Substitutions in a minibinder designed against PtkA

The target was tyrosine-protein kinase PtkA.

Target sequence: MTGAPGNGADPTAPPVVLFDFDGTLADTIPLIVASFRHTVAEVVGHEVTDVEARSWIGHTLIDTFGQRYPARADELVTAYRAWNLAHHDELIRPVDGIPEVLDGLLAAGSRIGVVSSKSVHTVRRGLDAVGLAHDFEVLVGLESTTVHKPHAEPLLHAAHTLAVEPSDCVYVGDAVVDIRAAQAAGMRGIAVTWGAGTVAELRDAGAVDVVDTAGELLGILLRSA

Starting binder sequence: MTKAEKIYILYEFSFSALKKEKPELSLQEKEDIVDEMMYYLSKHDLKKFEEYWQEYLEWKAEQ

The predicted pose of the binder on its target:
Amino acid sequence: MTGAPGNGADPTAPPVVLFDFDGTLADTIPLIVASFRHTVAEVVGHEVTDVEARSWIGHTLIDTFGQRYPARADELVTAYRAWNLAHHDELIRPVDGIPEVLDGLLAAGSRIGVVSSKSVHTVRRGLDAVGLAHDFEVLVGLESTTVHKPHAEPLLHAAHTLAVEPSDCVYVGDAVVDIRAAQAAGMRGIAVTWGAGTVAELRDAGAVDVVDTAGELLGILLRSA
Amino acid sequence: MTKAEKIYILYEFSFSALKKEKPELSLQEKEDIVDEMMYYLSKHDLKKFEEYWQEYLEWKAEQ
């Protein structure tokens, strides 16, 4: 609980908080890892380890498959999406405390959005599946920009859509690619540890703010940088 | 056959058909159309999902 009754804007709350979806707002890591491993094995006969598959999270599918299996990349994207959808209900999970973080930010007067390597409709589907009906003012997805994380463009696109400066925004993510994108965009980056990246990887990427729980996340967001 | 196996098969069936019918669409556009349709059917309209599965079986029997 972060706002007082009566809902005055909290001057220490950031104006805008942008979130990655996978591994940040929703626990999609088991689904994603299983989707990579199954489809690579099926399409090209190659076994991918859990560790390797986790390292791919946060990049676009076409970048991941195009780099590693260029001759079969389109086929892999299609098979991945088919398998991912087929097992979506079985493997996707909410993240404890995330609804409270979003409630607290909105009550404090912050605006919220999503910046993801997934397509926008897939993000909407995921939000629905984990019960996050909050007012996300912007959803930036795969089709929203031509250049993707770890580059700044998706984050800058979100800021532009919201008519704010990058310095008004905080980006919250779980992977190395998220921290690097925030740095590239001139935004404060906050790393969460319940997703794809290890603490060591996130710190090595330059994450200053690293939090282990949704409660800690809300606490750090509402204390300002 | 599990529901997940039917979804996987119908996704690829739908994508293949769309690739032939709308070759001008990008990979992304085709994937998004099929994903949205299959999600709706599998989650929110099981009668139409089963009708589509029967349509696939009829198509397959003609191959």
């Amino acid at each position: 609980m972060t706002g007082a009754p009566g809902n005055g804007a909290d001057p220490t709350a950031p104006p805008v908080v942008l979130f990655d979806f996978d591994g940040t707002l929703a626990d999609t890591i088991p689904l994603i890892v299983a989707s990579f491993r199954h489809t690579v094995a099926e399409v090209v006969g190659h076994e991918v380890t859990d560790v390797e598959a986790r390292s791919w999270i946060g990049h676009t599918l076409i970048d991941t498959f195009g780099q590693r299996y260029p001759a079969r990349a389109d086929e892999l994207v299609t098979a991945y999406r088919a398998w991912n959808l087929a097992h979506h209900d079985e493997l996707i999970r909410p993240v404890d405390g995330i609804p409270e973080v979003l409630d607290g930010l909105l009550a404090a007067g912050s605006r919220i959005g999503v910046v993801s390597s997934k397509s926008v409709h897939t993000v909407r589907r995921g939000l629905d599946a984990v019960g996050l009906a909050h007012d996300f003012e912007v959803l930036v997805g795969l089709e929203s920009t031509t250049v993707h994380k770890p580059h700044a463009e998706p984050l800058l696109h979100a800021a532009h859509t919201l008519a704010v400066e990058p310095s008004d925004c905080v980006y919250v993510g779980d992977a190395v690619v998220d921290i690097r994108a925030a740095q590239a965009a001139g935004m404060r980056g906050i790393a969460v540890t319940w997703g794809a990246g290890t603490v060591a990887e996130l710190r090595d990427a330059g994450a200053v703010d690293v939090v282990d729980t949704a409660g800690e996340l809300l606490g750090i967001l509402l204390r300002s940088a | 056959m599990t529901k997940a196996e039917k979804i996987y098969i119908l996704y690829e069936f739908s994508f293949s058909a769309l690739k032939k019918e709308k070759p001008e669409l990008s990979l992304q556009e085709k994937e998004d159309i099929v994903d949205e349709m299959m999600y709706y059917l599998s989650k929110h309209d099981l009668k139409k999902f089963e009708e589509y599965w029967q349509e696939y079986l009829e198509w397959k029997a003609e191959q």

All structures and binding outcomes were predicted from models of the complex rather than measured.

The first round put arginine in place of Tyr11 and aspartate in place of Glu36 in the starting binder, which served as the parent. Predicted affinity fell sharply, and the parent was kept. Tyr11, in helix 1, had rested against target Arg81, Ala82 and Leu85, while Glu36, in helix 2, only grazed target His121. The variant could not be placed reliably, possibly because it brought a positive charge beside target Arg81.

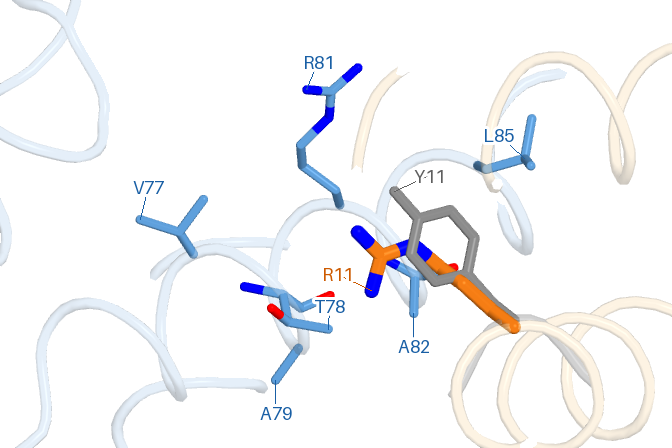
Arginine in place of Tyr11, overlaid on the parent's pose near target Arg81, Ala82 and Leu85, with the old side chain gray, the new one orange and target residues blue. Each close-up shows one of several predicted models, with close polar atoms joined by dashes; only those that persist from model to model count as bonds in the text.

With leucine in place of Glu12, the second variant greatly underperformed in silico. Glu12 had only brushed target Ala79 and Ala82, so its contacts did not explain why the variant lacked a dependable pose.

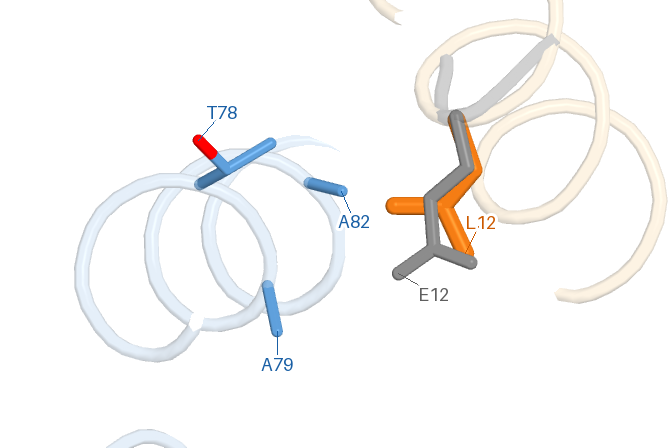
Leucine in place of Glu12, near target Thr78, Ala79 and Ala82.

Round three, glutamine in place of Leu46, came out far behind in the prediction, with its binding mode unresolved. Leu46 lay in helix 3 without lasting target contact, so a polar side chain there may have disturbed the binder's own packing.

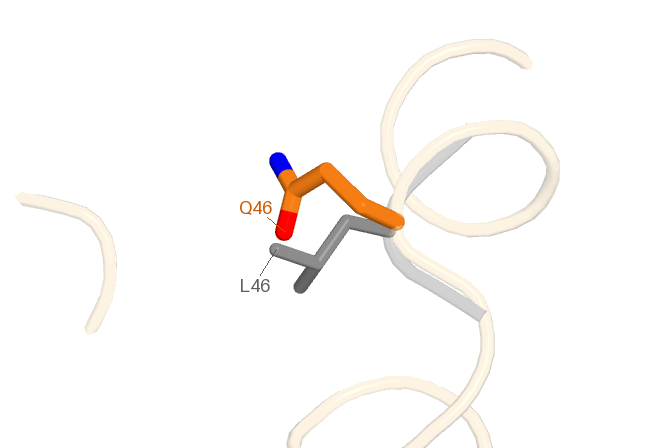
Glutamine in place of Leu46, overlaid on the parent's pose, with no target residue close enough to draw.

Round four combined glycine in place of Ala4 with tyrosine in place of Phe15, giving a much poorer predicted binder of uncertain placement. Ala4 had met target Ala86 and His87, and Phe15 had leaned on target Thr78. Glycine may have loosened helix 1, or the added hydroxyl may have fitted poorly.

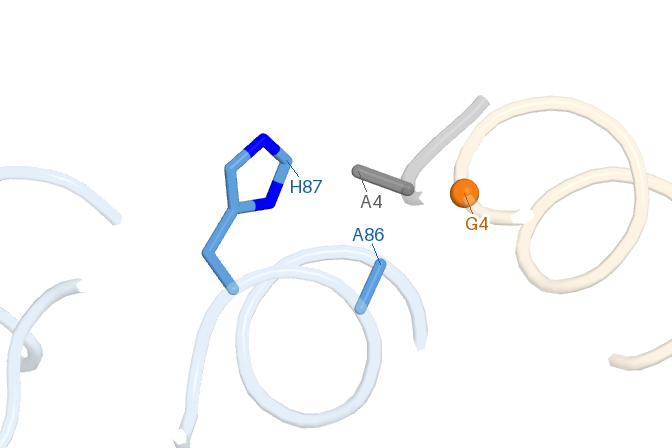
Glycine in place of Ala4, near target Ala86 and His87.

Lysine in place of Ile7 and tyrosine in place of Glu36, in round five, lowered predicted affinity steeply. Ile7 had lain against target Leu85 and Ala86, a nonpolar patch probably ill suited to a charge. No reliable complex emerged to show what either new side chain did.

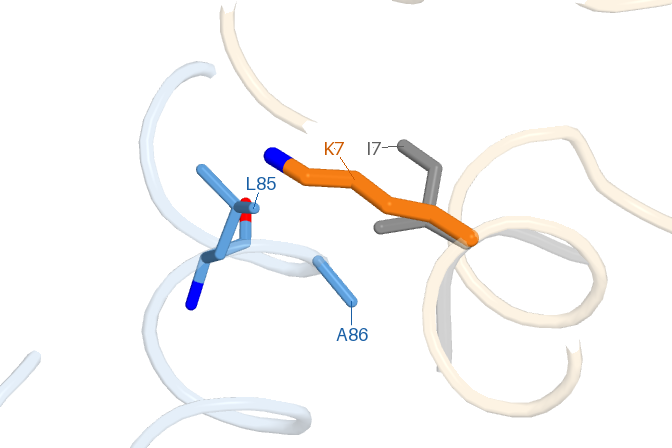
Lysine in place of Ile7, overlaid on the parent's pose near target Leu85 and Ala86.

Round six put asparagine in place of Gln28, tyrosine in place of Glu31, valine in place of Asp35 and serine in place of Glu36, all in helix 2. The variant was predicted to bind far worse and had no well-defined pose. Gln28 had touched target Leu142, Glu31 had hydrogen-bonded to target Thr78, and Asp35 had formed salt bridges with target Arg81 and Arg125. Valine cannot pair with these arginines, one plausible cause among several.

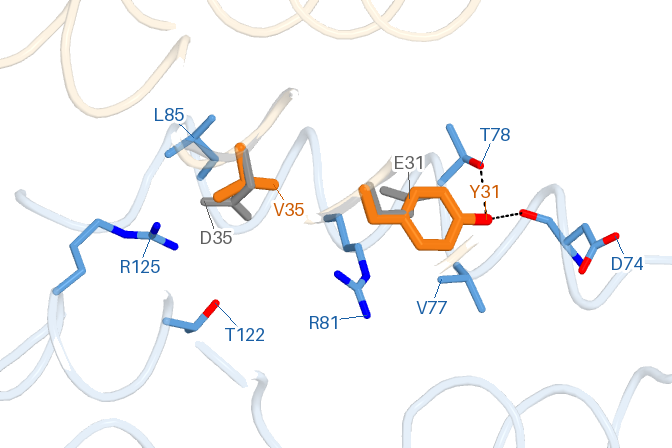
Tyrosine in place of Glu31 and valine in place of Asp35, near target Thr78, Arg81 and Arg125.

In round seven, valine in place of Met38 underperformed in silico. Methionine had just reached target Leu85, whereas the shorter, branched valine kept no lasting target contact. Binder Tyr39 gained a hydrogen bond to target Asp89, but contacts with target His87, Asp74 and the Thr78 backbone disappeared, suggesting that the binder sat differently.

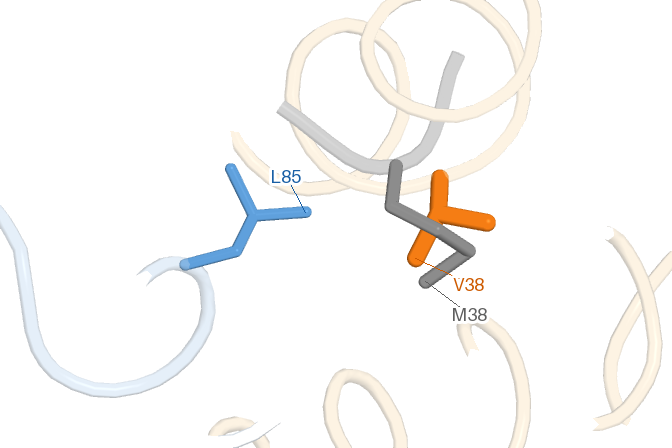
Valine in place of Met38, near target Leu85.

Round eight introduced leucine in place of Ile7, tryptophan in place of Tyr8, leucine in place of Tyr11 and tyrosine in place of Asp32. It came out far behind in the prediction, without a trustworthy placement. Tyr8 had hydrogen-bonded to target Glu42, and Asp32 had paired with target Arg81 and hydrogen-bonded to target Ser119. Losing Asp32 or the Tyr11 ring may have mattered, but neither loss was tested alone.

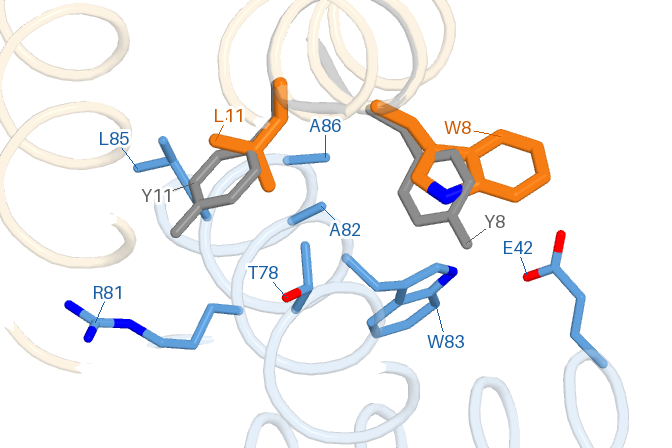
Tryptophan in place of Tyr8 and leucine in place of Tyr11, overlaid on the parent's pose near target Glu42, Arg81 and Trp83.

Glutamate in place of Asp35, in round nine, outperformed the starting design in silico, and this variant became the parent. The longer acid kept the salt bridges to target Arg81 and Arg125 and traded contact with target His121 for contact with target Leu85 and a hydrogen bond to target Thr122. Its reach apparently helped here, although binder Tyr8 lost its hydrogen bond to target Glu42.

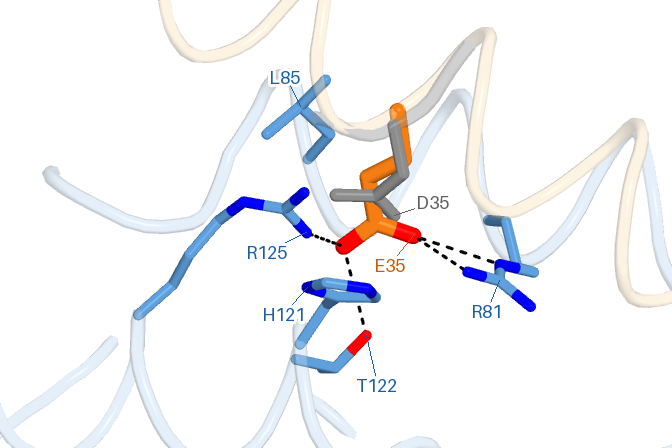
Glutamate in place of Asp35, near target Arg81, Thr122 and Arg125.

Round ten paired leucine in place of Glu12 with valine in place of Phe15. Predicted affinity rose, and both were carried forward. Leu12 made nonpolar contact with target Ala82, while Val15 only skimmed target Thr78. Binder Glu31 gained a salt bridge to target Arg81, though contacts with target Val77 and Leu142 lapsed. Since Leu12 alone had fared badly, its effect seemed to depend on Val15, Glu35 or both.

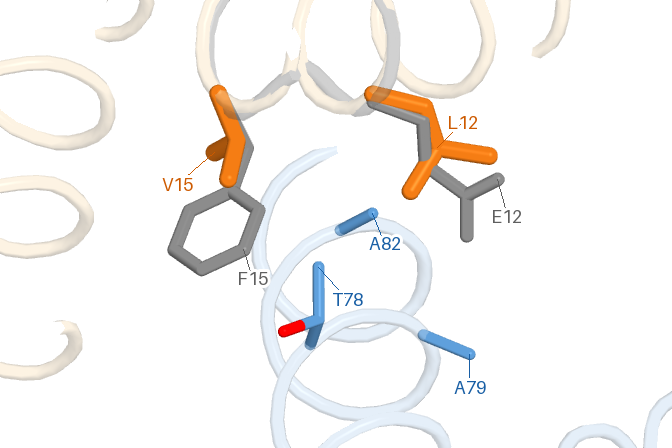
Leucine in place of Glu12 and valine in place of Phe15, near target Thr78, Ala79 and Ala82.

The eleventh variant, with leucine in place of Asp32 and isoleucine in place of Glu36, was a far poorer predicted binder than its parent. Asp32 had formed a salt bridge with target Arg81, and Glu36 had rested on target His121. The new pose was uncertain, but two hydrocarbon side chains probably matched this polar patch badly.

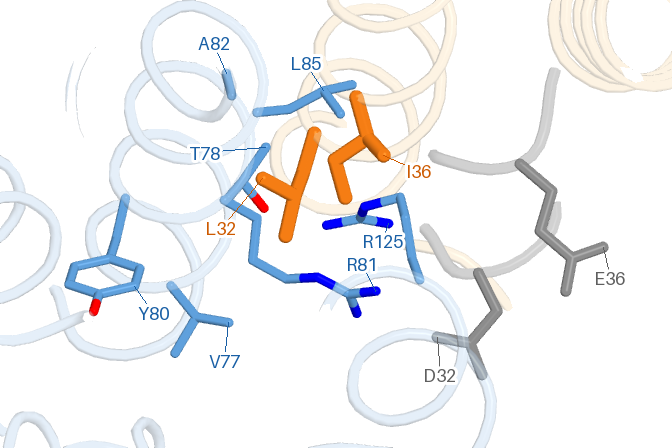
Leucine in place of Asp32 and isoleucine in place of Glu36, overlaid on the parent's pose near target Arg81 and Arg125.

Round twelve put phenylalanine in place of both Tyr8 and Tyr39, and predicted affinity fell heavily. Tyr8 had contacted target Ala82 and Trp83, and Tyr39 target Leu85 and Arg125. Neither hydroxyl had hydrogen-bonded to the target in this parent, so the contacts left the loss of a reliable pose unexplained.

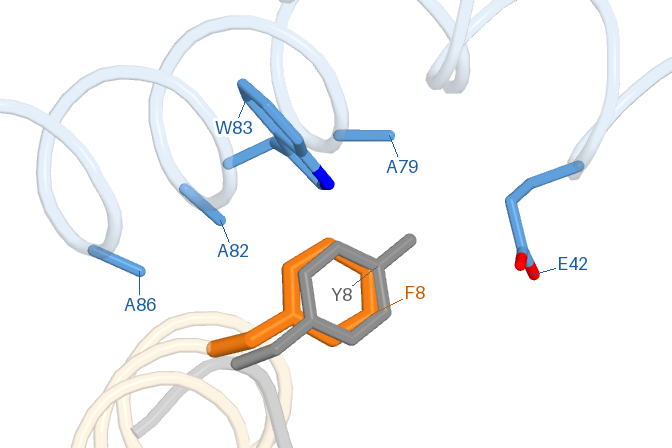
Phenylalanine in place of Tyr8, near target Glu42, Ala82 and Trp83.

Glutamate in place of Tyr8 and phenylalanine in place of Gln28, in round thirteen, left predicted affinity essentially unchanged, and the parent stayed. Glu8 still lay against target Ala82 and Trp83, and Phe28 firmed up a marginal contact with target Leu142. A ring at position 8 appeared dispensable in this combination.

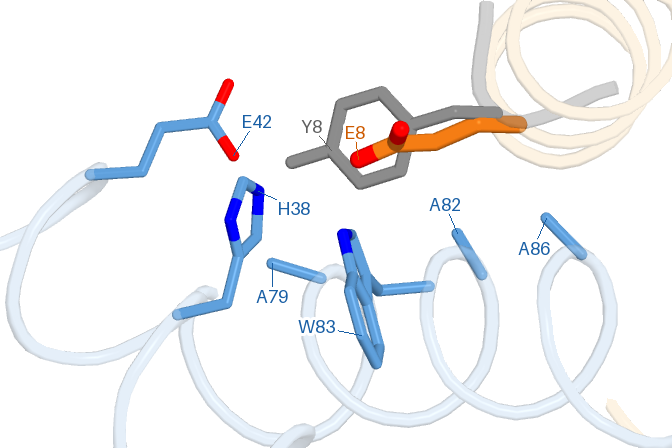
Glutamate in place of Tyr8, near target Glu42, Ala82 and Trp83.

Round fourteen, leucine in place of Tyr11 with methionine in place of Leu12, underperformed severely in silico and gave no dependable complex. Both original residues had touched target Ala82, and Tyr11 also covered target Arg81 and Leu85. Leucine may have been too small to replace that ring, although the methionine could also have been responsible.

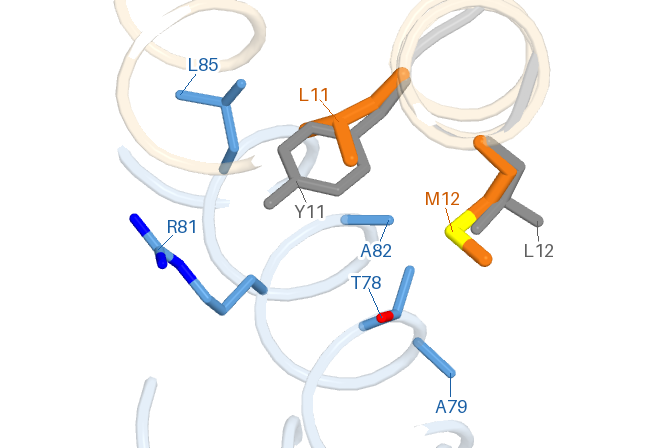
Leucine in place of Tyr11 and methionine in place of Leu12, overlaid on the parent's pose near target Arg81, Ala82 and Leu85.

Round fifteen put aspartate in place of Glu35 and leucine in place of Met38. The variant came out ahead in the prediction and became the parent. Asp35 kept both arginine salt bridges and hydrogen-bonded to target His121 instead of Thr122, while Leu38 settled against target Leu85, which methionine had only grazed. Because glutamate had earlier been favored over aspartate, this nonpolar contact was a plausible source of the gain, but it was not isolated.

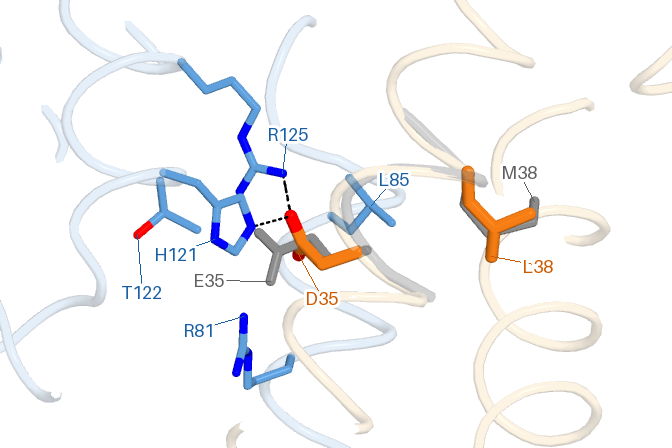
Aspartate in place of Glu35 and leucine in place of Met38, near target Arg81, Leu85, His121 and Arg125.

With histidine in place of Asp35 and tyrosine in place of Lys43, the sixteenth variant was predicted to bind much worse. His35 still met target Leu85 but lost the links to target Arg81, His121 and Arg125. Tyr43 only brushed target Asp89 and Asp128, where lysine had formed a salt bridge with the former. The loss of complementary charges probably drove the decline.

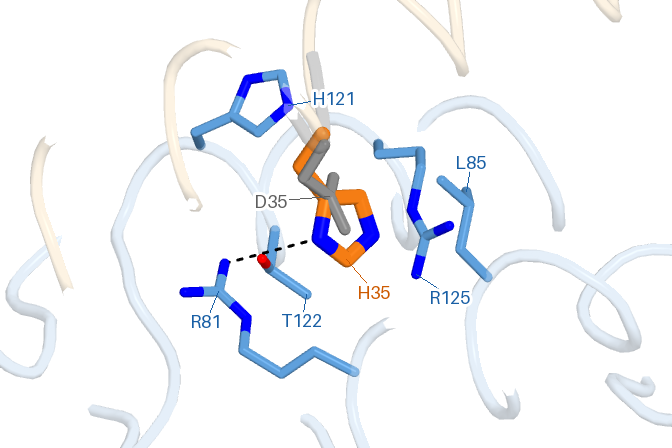
Histidine in place of Asp35, near target Arg81, Leu85 and Arg125.

Round seventeen brought lysine in place of Tyr8, phenylalanine in place of Val15, glutamine in place of Ala17 and glycine in place of Glu31. Predicted affinity rose, and all four were kept. Lys8 stayed against target Ala82 and Trp83 while adding a salt bridge to target Glu42 and a hydrogen bond to target His38. Phe15 met target Thr78 as valine had, and Gln17 remained outside the interface. Gly31 gave up bonds to target Thr78 and Arg81, and binder Tyr11 lost touch with target Thr78 and Leu85, but binder Tyr39 gained a hydrogen bond to target Asp128. The new polar contacts may have outweighed the losses, though no single substitution could be credited.

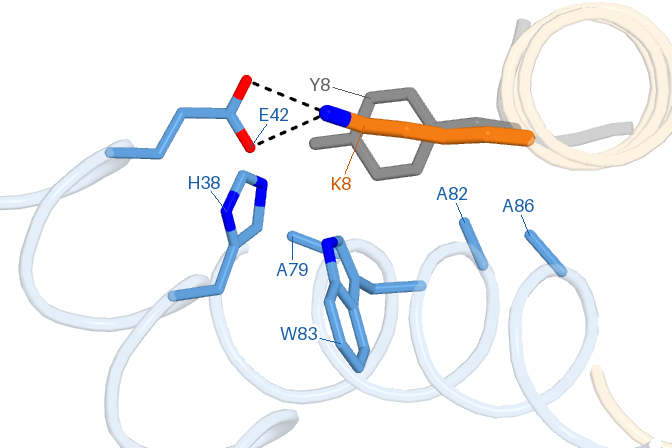
Lysine in place of Tyr8, near target His38, Glu42, Ala82 and Trp83.

This variant was the best overall and was predicted to bind far better than the start, from which it differed by Lys8, Leu12, Gln17, Gly31 and Leu38.

Final binder sequence: MTKAEKIKILYLFSFSQLKKEKPELSLQEKGDIVDEMLYYLSKHDLKKFEEYWQEYLEWKAEQ

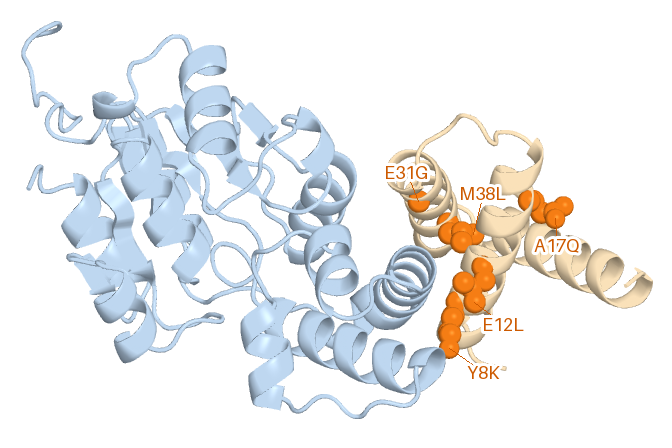
The final complex, with the target pale blue, the binder pale orange and side chains that differ from the start as orange spheres.

Overall, the predictions favored a binder that covered the target's Ala82, Leu85 and Ala86 with nonpolar or aromatic side chains and matched the surrounding charges. In helix 1, the best design used Ala4, Ile7, Tyr11 and, depending on context, Leu12, with Lys8 reaching target Glu42 and Phe15 against target Thr78. In helix 2, the predictions favored acids at positions 32 and 35 facing the target's Arg81 and Arg125 patch, Glu36 beside target His121, Leu38 and Tyr39 against target Leu85, and Lys43 opposite target Asp89. They disfavored valine at position 38 and glutamine at position 46 as single substitutions. Every variant lacking the ring at position 11 or an acid at 32 or 35 also fell far behind, so the predictions argued against those losses, although each came with other substitutions.